# A nanobody against a Verrucomicrobiota lipoprotein

A charged protein surface is already well served by water, and a binder must repay the cost of displacing that water. This site on a lipoprotein from Verrucomicrobiota poses just that problem: its strands and loops mix acidic and basic side chains with a few nonpolar ones.

The target sequence: MAKSRSAYILLSMLFLLGACMENEKPVTLGMSLIDKKISMTKSKVNELNVEVYLISEEEATGELLAKAMDINSLEIGRAKQALTLGKDEAKLITFTFDTNVEMDLVTKFVIDFRKE

The starting nanobody: QVQLQESGGGLVQAGGSLRVSCAASGRSISRYDMAWFRQAPGKEREFLAAMDWNGKTEYGDSVRGRFTISRDYAKNSVDLQLDGLRPEDTAVYYCAAALPTLSPIEEDDVQYWGQGTQVTVSS

Predicted complex (target, then binder):
């Protein structure tokens, strides 16, 4: 009987670790940002919010488009944010998706400059 | 993939009314914002009206009060009622399925376009 409580604690700790890893959807920068020498040092996905910390080697201005993609790489939602970065400047950018985006189907996010 | 087909265009006299319809087929569009645009010769495509999946509507300034967007769940269609028509309303009318976003719908948010239906308003 005493061993069953230890097994529950160990199993629940393994479950929590698995759950944390499963909640982290990859966020990648598209070529339009990479070509401008913009890099991302960290990202966080929390429900409808995607936060990214962007650093640019060169001045960059434009509208960013965060694309929510499903398992088949179909875009199923998008969020927009203006970006202005000076040389070597860093900013935290937050994208907020509409509630009618099926976030449970989203497997990754891709960030690009919106094309004109 | 979603296929959109407009119908109901035609010739109408100024001051008249017309109803254009958009039938959707293929995969579900339940999570798309449905919209209507138009394009007259030599002009850029113009936003007219949109309805999200909750039924919230948005209208372009040029048509507010004259055009009405509606949804028919049984027919899986989205309609645009065109009232008080003027010769300057002459255009090809396009149905569109746009990706959901908190921002106002723009042309580049559209993932699927219909083929268009011609509306011609004579003076």
């Amino acid at each position: 009987m005493a061993k069953s409580r230890s097994a529950y604690i160990l199993l629940s700790m393994l479950f929590l670790l698995g759950a944390c890893m499963e909640n982290e959807k990859p966020v990648t920068l598209g070529m339009s940002l990479i070509d401008k020498k913009i890099s991302m040092t960290k990202s966080k996905v929390n429900e409808l919010n995607v936060e990214v910390y962007l650093i640019s080697e060169e001045e960059a201005t434009g509208e960013l488009l965060a694309k929510a993609m499903d398992i088949n790489s179909l875009e199923i939602g998008r969020a927009k944010q203006a970006l202005t970065l000076g040389k070597d400047e860093a900013k935290l950018i937050t994208f907020t998706f509409d509630t009618n985006v099926e976030m449970d189907l989203v497997t990754k996010f891709v960030i690009d400059f919106r094309k004109e | 993939q979603v296929q959109l087909q407009e119908s109901g265009g035609g010739l109408v006299q100024a001051g008249g009314s017309l109803r254009v319809s958009c039938a959707a087929s293929g995969r579900s569009i339940s999570r798309y914002d449905m919209a209507w645009f138009r394009q007259a010769p030599g002009k850029e495509r113009e936003f007219l009206a949109a309805m999200d999946w909750n039924g919230k509507t948005e209208y372009g300034d040029s048509v507010r009060g004259r055009f009405t967007i509606s949804r028919d769940y049984a027919k899986n269609s989205v309609d645009l009622q065109l009232d008080g028509l003027r010769p300057e309303d002459t255009a090809v009318y396009y149905c569109a399925a746009a990706l959901p976003t908190l921002s106002p719908i723009e042309e580049d948010d559209v993932q699927y376009w219909g083929q268009g239906t011609q509306v011609t308003v004579s003076s």

All structures and outcomes here come from a structural model, so they are plausible predictions that no experiment has checked. Numbering runs sequentially along each chain, not by an antibody scheme, and residues belong to the nanobody unless marked as the target's. Each round makes one edit to the parent sequence, the best design so far.

## The CDR3 and CDR2 loops

Round 1 makes L102G in CDR3, where leucine rests against target Thr96, Phe97 and Asp98. The edit is predicted to weaken binding. Glycine only grazes target Asp98, and the loop loses hydrogen bonds to the backbone of target Arg78. Lost nonpolar surface is a likely cause.

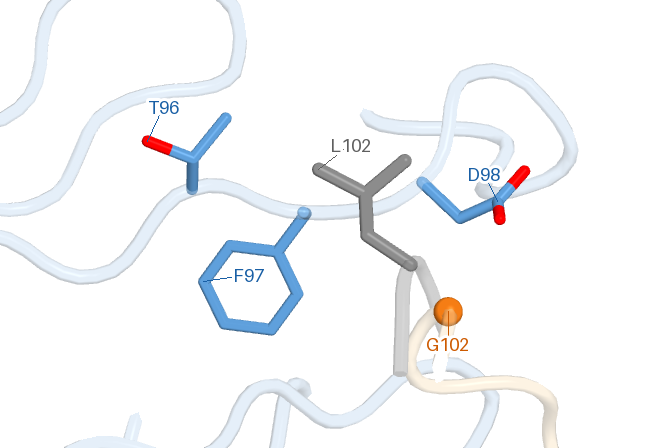
L102G beside target Thr96, Phe97 and Asp98, with the old side chain gray, the new residue orange and the target's residues blue. These views use one predicted model apiece and draw its polar contacts as dashes; a bond that most other predictions lack is treated as absent in the text.

Round 2, D52L, replaces a CDR2 aspartate that has no lasting contact with the target. By the model, the variant is more likely to bind, and it becomes the parent sequence. Leu52 makes no steady contact either, so the effect is probably indirect. Among other shifts, neighboring Trp53 now meets target Asp98, and Arg27 pairs with target Glu102.

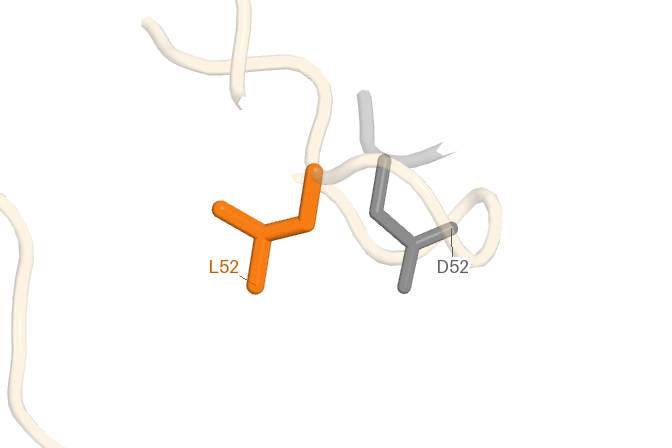
D52L, with no target residue near enough to draw.

In round 3, T101G removes a CDR3 side chain that lies against target Arg78. The predicted result is a much less stable complex. Gly101 just brushes target Lys80, while Leu102 shifts away from target Thr96, suggesting that threonine helps position the loop.

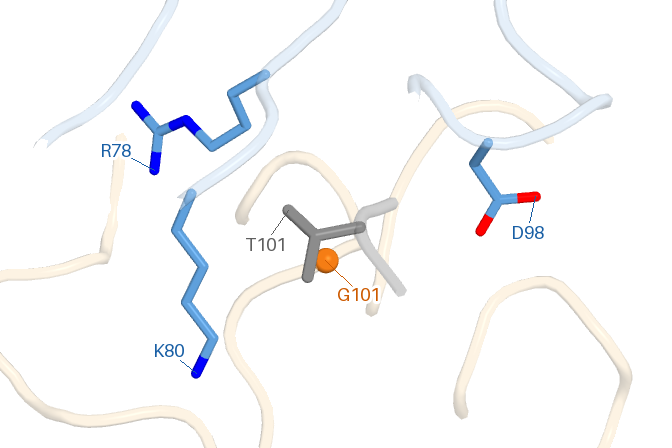
T101G with target Arg78, Lys80 and Asp98.

Asp109 in CDR3 forms salt bridges with target Arg78 and Lys80, and round 4 tests D109N. Binding is predicted to weaken greatly, and the model finds no reliable placement for the nanobody. Asparagine is similar in size but neutral, which points to the importance of negative charge here.

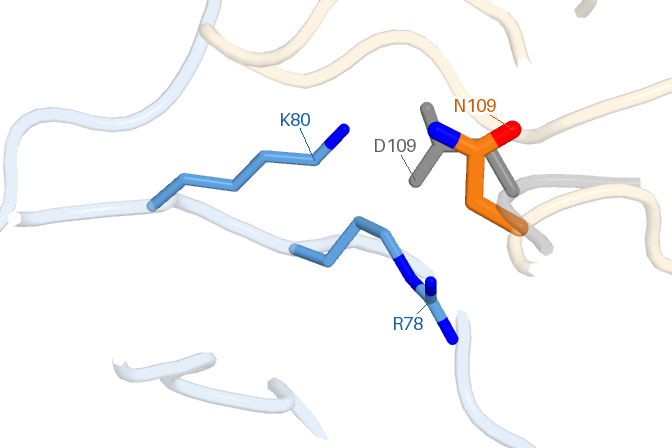
D109N laid onto the earlier design's pose, with target Arg78 and Lys80.

Round 5 makes P100R, at a CDR3 proline touching target Asp98 and Asn100. The variant is far less likely to bind, by the model. Arg100 forms hydrogen bonds to the target's backbone, but Leu99 loses target Gly77 and Thr101 loses target Arg78. Proline's rigid ring probably holds these neighbors in place.

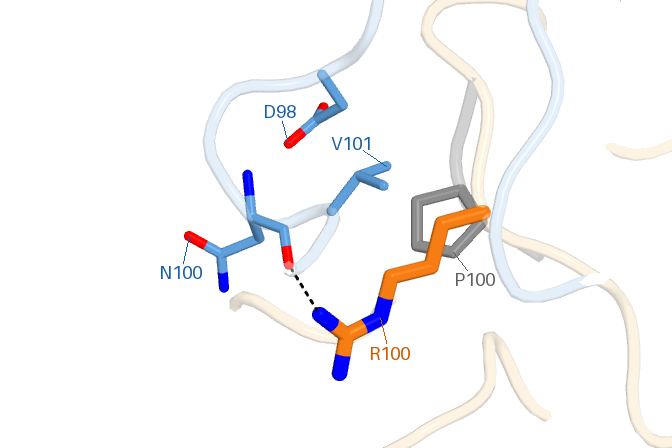
P100R with target Asp98, Asn100 and Val101.

In CDR2, Trp53 hydrogen-bonds to target Asp98 and lies against both it and target Asn100. Round 6, W53H, is predicted to destabilize the complex. Histidine keeps these interactions, although Pro100 loses contact with target Asn100. The smaller ring may cover this patch less fully.

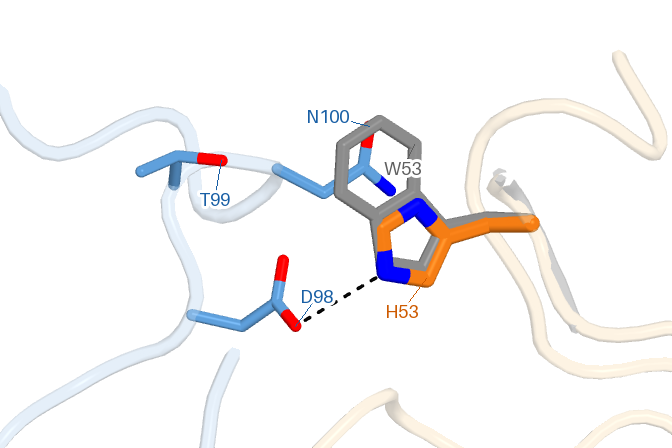
W53H with target Asp98, Thr99 and Asn100.

Round 7 tests S103G, at a CDR3 serine that only skims target Lys80. Predicted binding is essentially unchanged, and the parent sequence stays. Glycine has no steady contact, so the serine hydroxyl apparently contributes little.

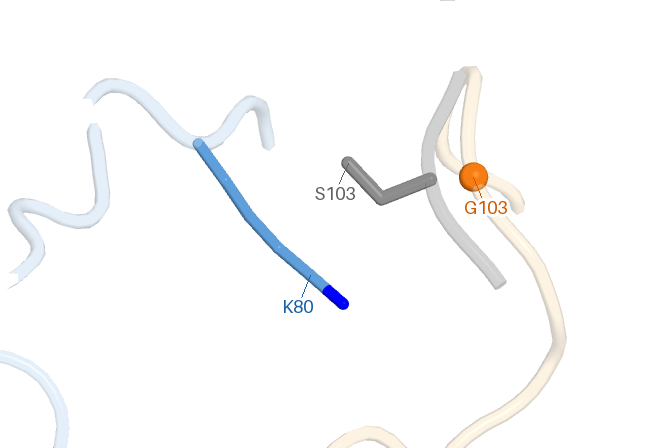
S103G with target Lys80.

## CDR3 along the target's strands

Leu99 lies along target Glu75, Ile76, Gly77 and Arg78. Round 8 makes L99F, which is predicted to weaken binding sharply. Phenylalanine touches the same residues, while Glu106 loses its salt bridge to target Lys80 and other polar contacts form. The contacts do not clearly explain the loss, though a flat ring may fit less well.

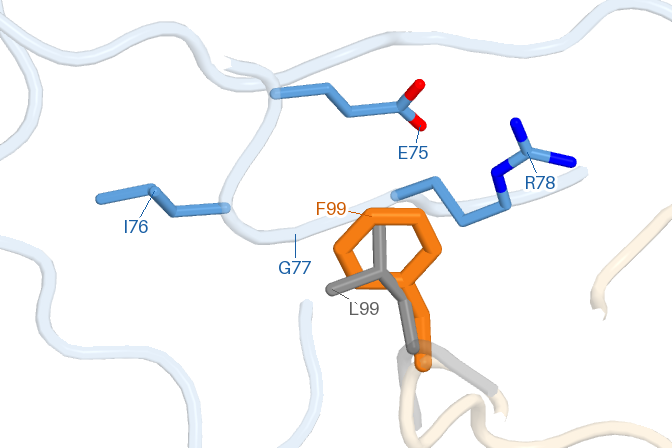
L99F with target Glu75, Ile76, Gly77 and Arg78.

Round 9, L102Y, changes the leucine that now contacts target Thr96 and Asp98. By the model, binding becomes much less likely. Tyrosine keeps both partners and adds target Phe97, so lost contacts are not the explanation. Its bulk or its hydroxyl may be hard to accommodate.

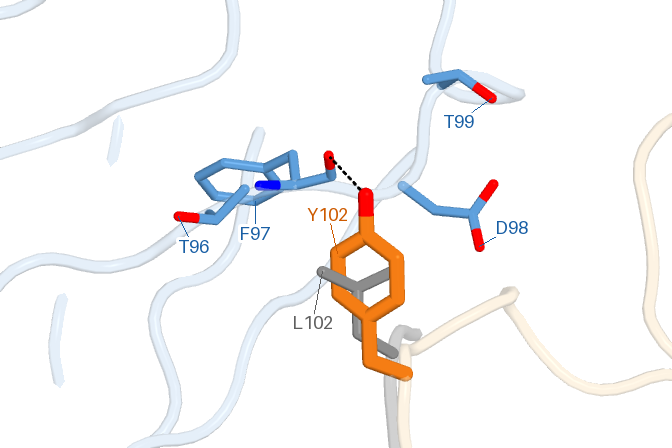
L102Y with target Thr96, Phe97, Asp98 and Thr99.

In round 10, L99N puts an amide where leucine meets target Glu75 through Arg78. The edit is predicted to destabilize the complex severely. Asparagine hydrogen-bonds to target Glu75 but no longer lies against target Arg78. Because water offers similar hydrogen bonds, the new ones probably cannot repay the lost nonpolar contact.

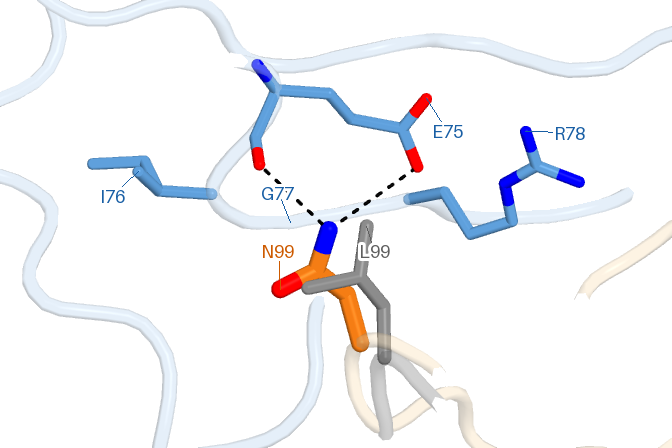
L99N with target Glu75, Ile76, Gly77 and Arg78.

## The target's C-terminal end and the neighboring surface

Asp108 in CDR3 forms a salt bridge with target Arg114, and its backbone hydrogen-bonds to target Arg78. Round 11 makes D108L. The edit is predicted to strengthen binding and joins D52L in the parent sequence. Leucine gives up both polar interactions and settles against target Arg114 and Glu116. It may suit the carbon stems of these side chains while avoiding a negative charge near the glutamate.

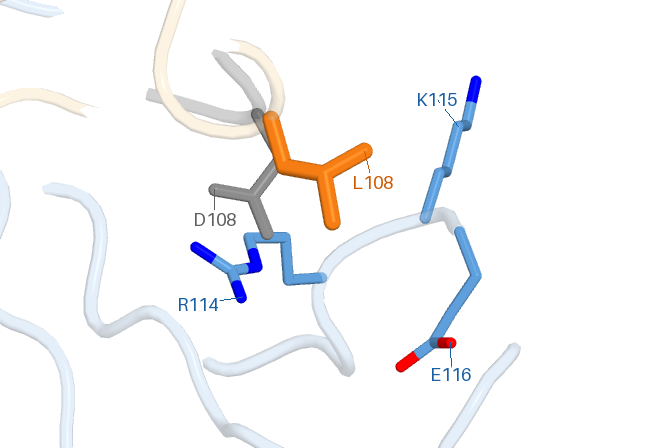
D108L with target Arg114, Lys115 and Glu116, the old binder laid onto the new pose.

Round 12, L99V, shortens the side chain spanning target Glu75 through Arg78. The model makes this variant far less likely to bind. Valine retains target Ile76, Gly77 and Arg78 but loses Glu75, suggesting that reach matters as well as nonpolar character.

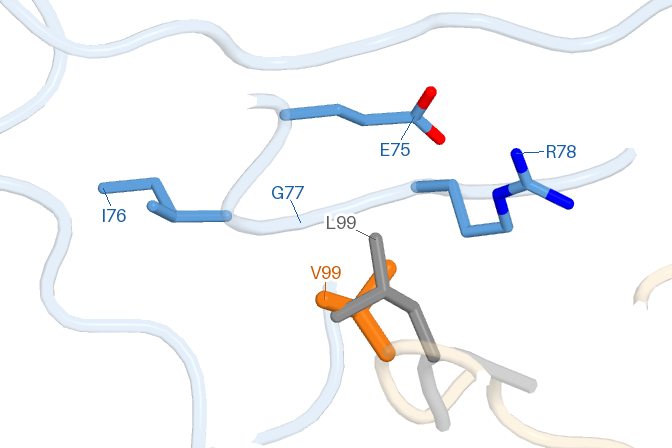
L99V with target Glu75, Ile76, Gly77 and Arg78.

Round 13 makes K56R at a CDR2 position with no persistent target contact. Predicted stability is about the same, and the edit is not kept. Arginine also stays clear of the target, as might be expected of a conservative change outside the interface.

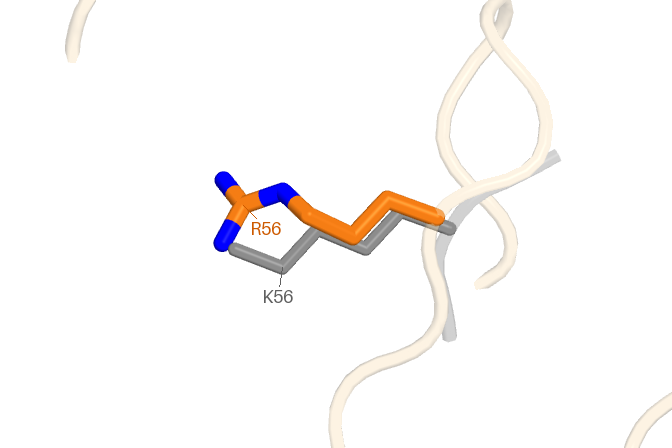
K56R, with no target residue close enough to show.

Gln111 in CDR3 hydrogen-bonds to target Glu75 and leans on target Arg78. In round 14, Q111R is predicted to weaken binding greatly. Arginine makes only glancing contact with target Leu74 and Glu75, forming no salt bridge. Its length, or repulsion from target Arg78, may keep it out of glutamine's place.

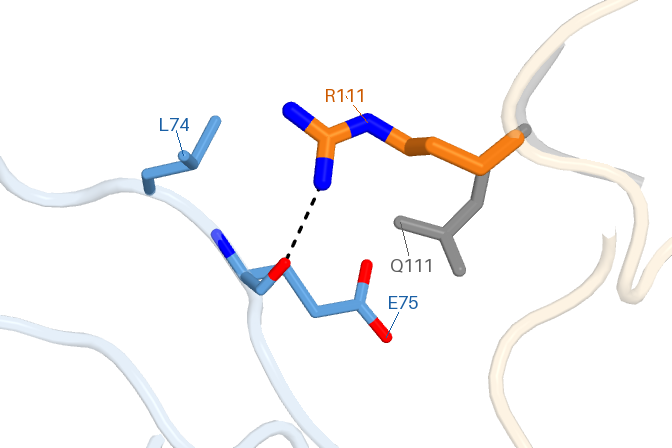
Q111R with target Leu74 and Glu75, the old binder laid onto the new pose.

Round 15 tests L102Q at the contact with target Thr96 and Asp98. The complex is predicted to be less stable. Glutamine keeps only target Asp98, and Leu108 loses its packing with target Arg114 and Glu116. Taken with glycine and tyrosine, this suggests a preference for a medium-sized aliphatic side chain.

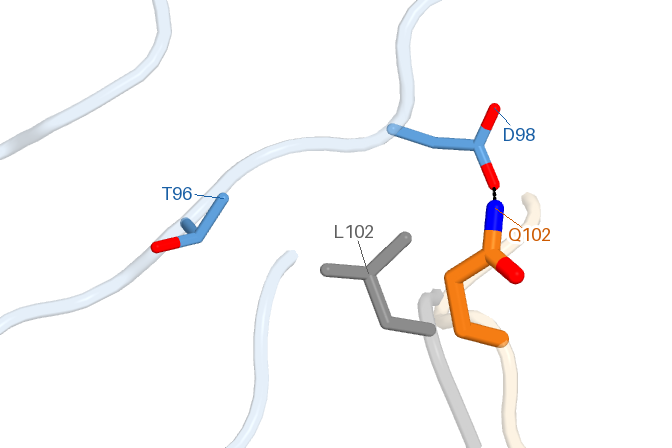
L102Q with target Thr96 and Asp98.

Round 16 makes L99Y, again at the leucine along target Glu75 through Arg78. Binding is far less likely, by the model. No dependable arrangement of the complex emerges, so contacts cannot be read, but the result agrees with phenylalanine in suggesting that aromatic rings fit poorly.

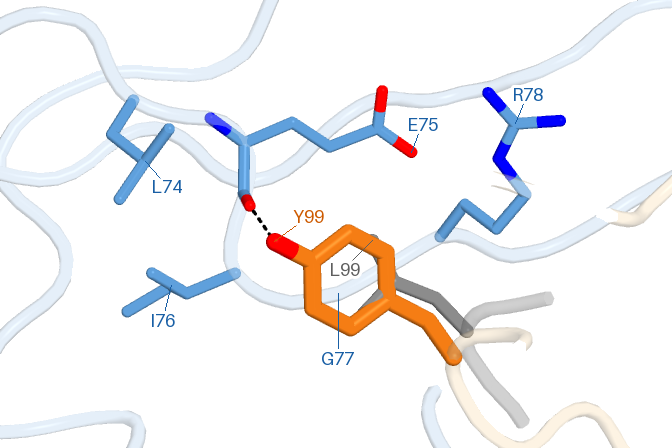
L99Y with target Leu74 through Arg78.

In round 17, Q111M replaces the glutamine that engages target Glu75 and Arg78. Predicted binding hardly changes, and the parent sequence is retained. Methionine touches both residues without the hydrogen bond, so a neutral side chain of similar size appears sufficient.

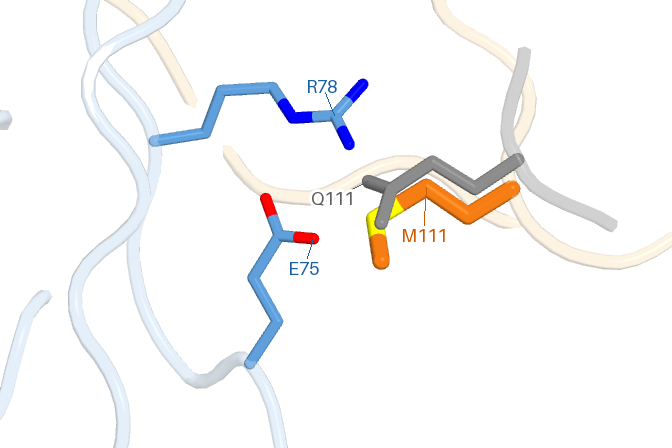
Q111M with target Glu75 and Arg78.

## The middle of CDR3 and CDR1

Thr101 now sits against target Arg78 and Lys80, and round 18 makes T101F. A large destabilization is predicted. The ring also reaches target Leu65 and Ala79, but Leu102 loses target Thr96, and Ser30 and Pro100 lose interactions with target Asn100. As with glycine, changing the size here seems to displace the neighbors.

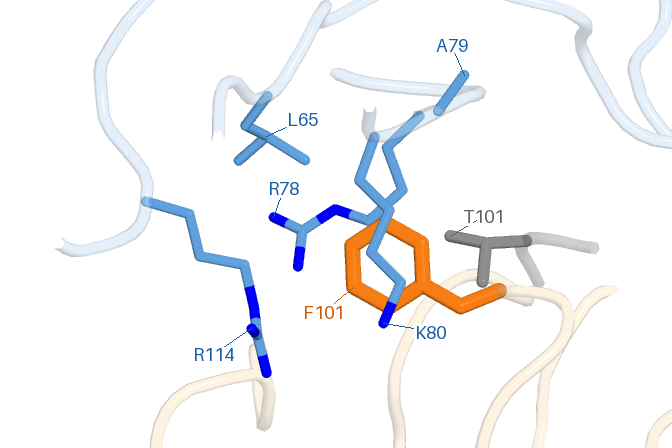
T101F with target Leu65, Arg78, Ala79, Lys80 and Arg114.

Round 19, R31W, replaces a CDR1 arginine that hydrogen-bonds to both the backbone and side chain of target Asn100. The edit is predicted to weaken binding markedly. Tryptophan scarcely reaches that residue, and Ser30 loses its backbone hydrogen bond to it. The rigid ring probably cannot reproduce arginine's flexible hydrogen bonding.

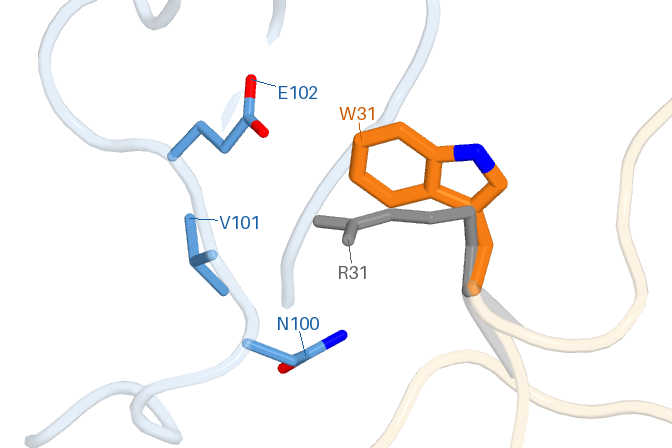
R31W with target Asn100, Val101 and Glu102.

## The whole interface

The best design carries D52L and D108L. By the model, it is far more likely to bind than the starting nanobody, although confidence in its interface is only moderate.

Its sequence: QVQLQESGGGLVQAGGSLRVSCAASGRSISRYDMAWFRQAPGKEREFLAAMLWNGKTEYGDSVRGRFTISRDYAKNSVDLQLDGLRPEDTAVYYCAAALPTLSPIEELDVQYWGQGTQVTVSS

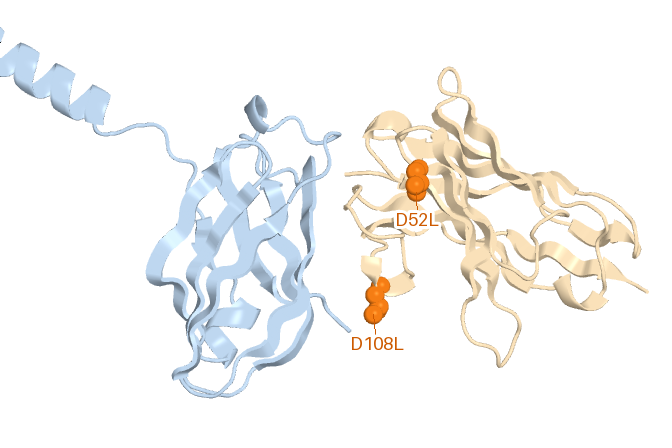
The final complex, with the target pale blue, the binder pale orange and the side chains changed by D52L and D108L as orange spheres.

The predictions favor a closely fitted CDR3 as the center of the interface. Leu99 follows target Glu75 through Arg78, and Leu102 covers target Thr96 and Asp98; at both positions, leucine is preferred to the smaller, polar and aromatic replacements tried. Between them, rigid Pro100 and compact Thr101 appear to set the loop's shape.

Around this center, the model favors a negative charge at position 109, facing target Lys80 and Arg114 in the final design. It also favors arginine's hydrogen bonds from position 31 to target Asn100, and a large aromatic ring at 53 over target Asp98 and Asn100. Position 111 accepts neutral glutamine or methionine, while 56 and 103 tolerate the modest edits tested. Leucine is preferred to aspartate at 108, beside target Arg114 and Glu116, and at 52, where it seems to act indirectly.

The predictions argue against glycine at 101 or 102, aromatic rings at 31, 99, 101 or 102, arginine at 100 or 111, and neutralizing Asp109. On this charged surface, a side chain's fit often appears to matter more to predicted binding than an added hydrogen bond or a wider spread of contacts.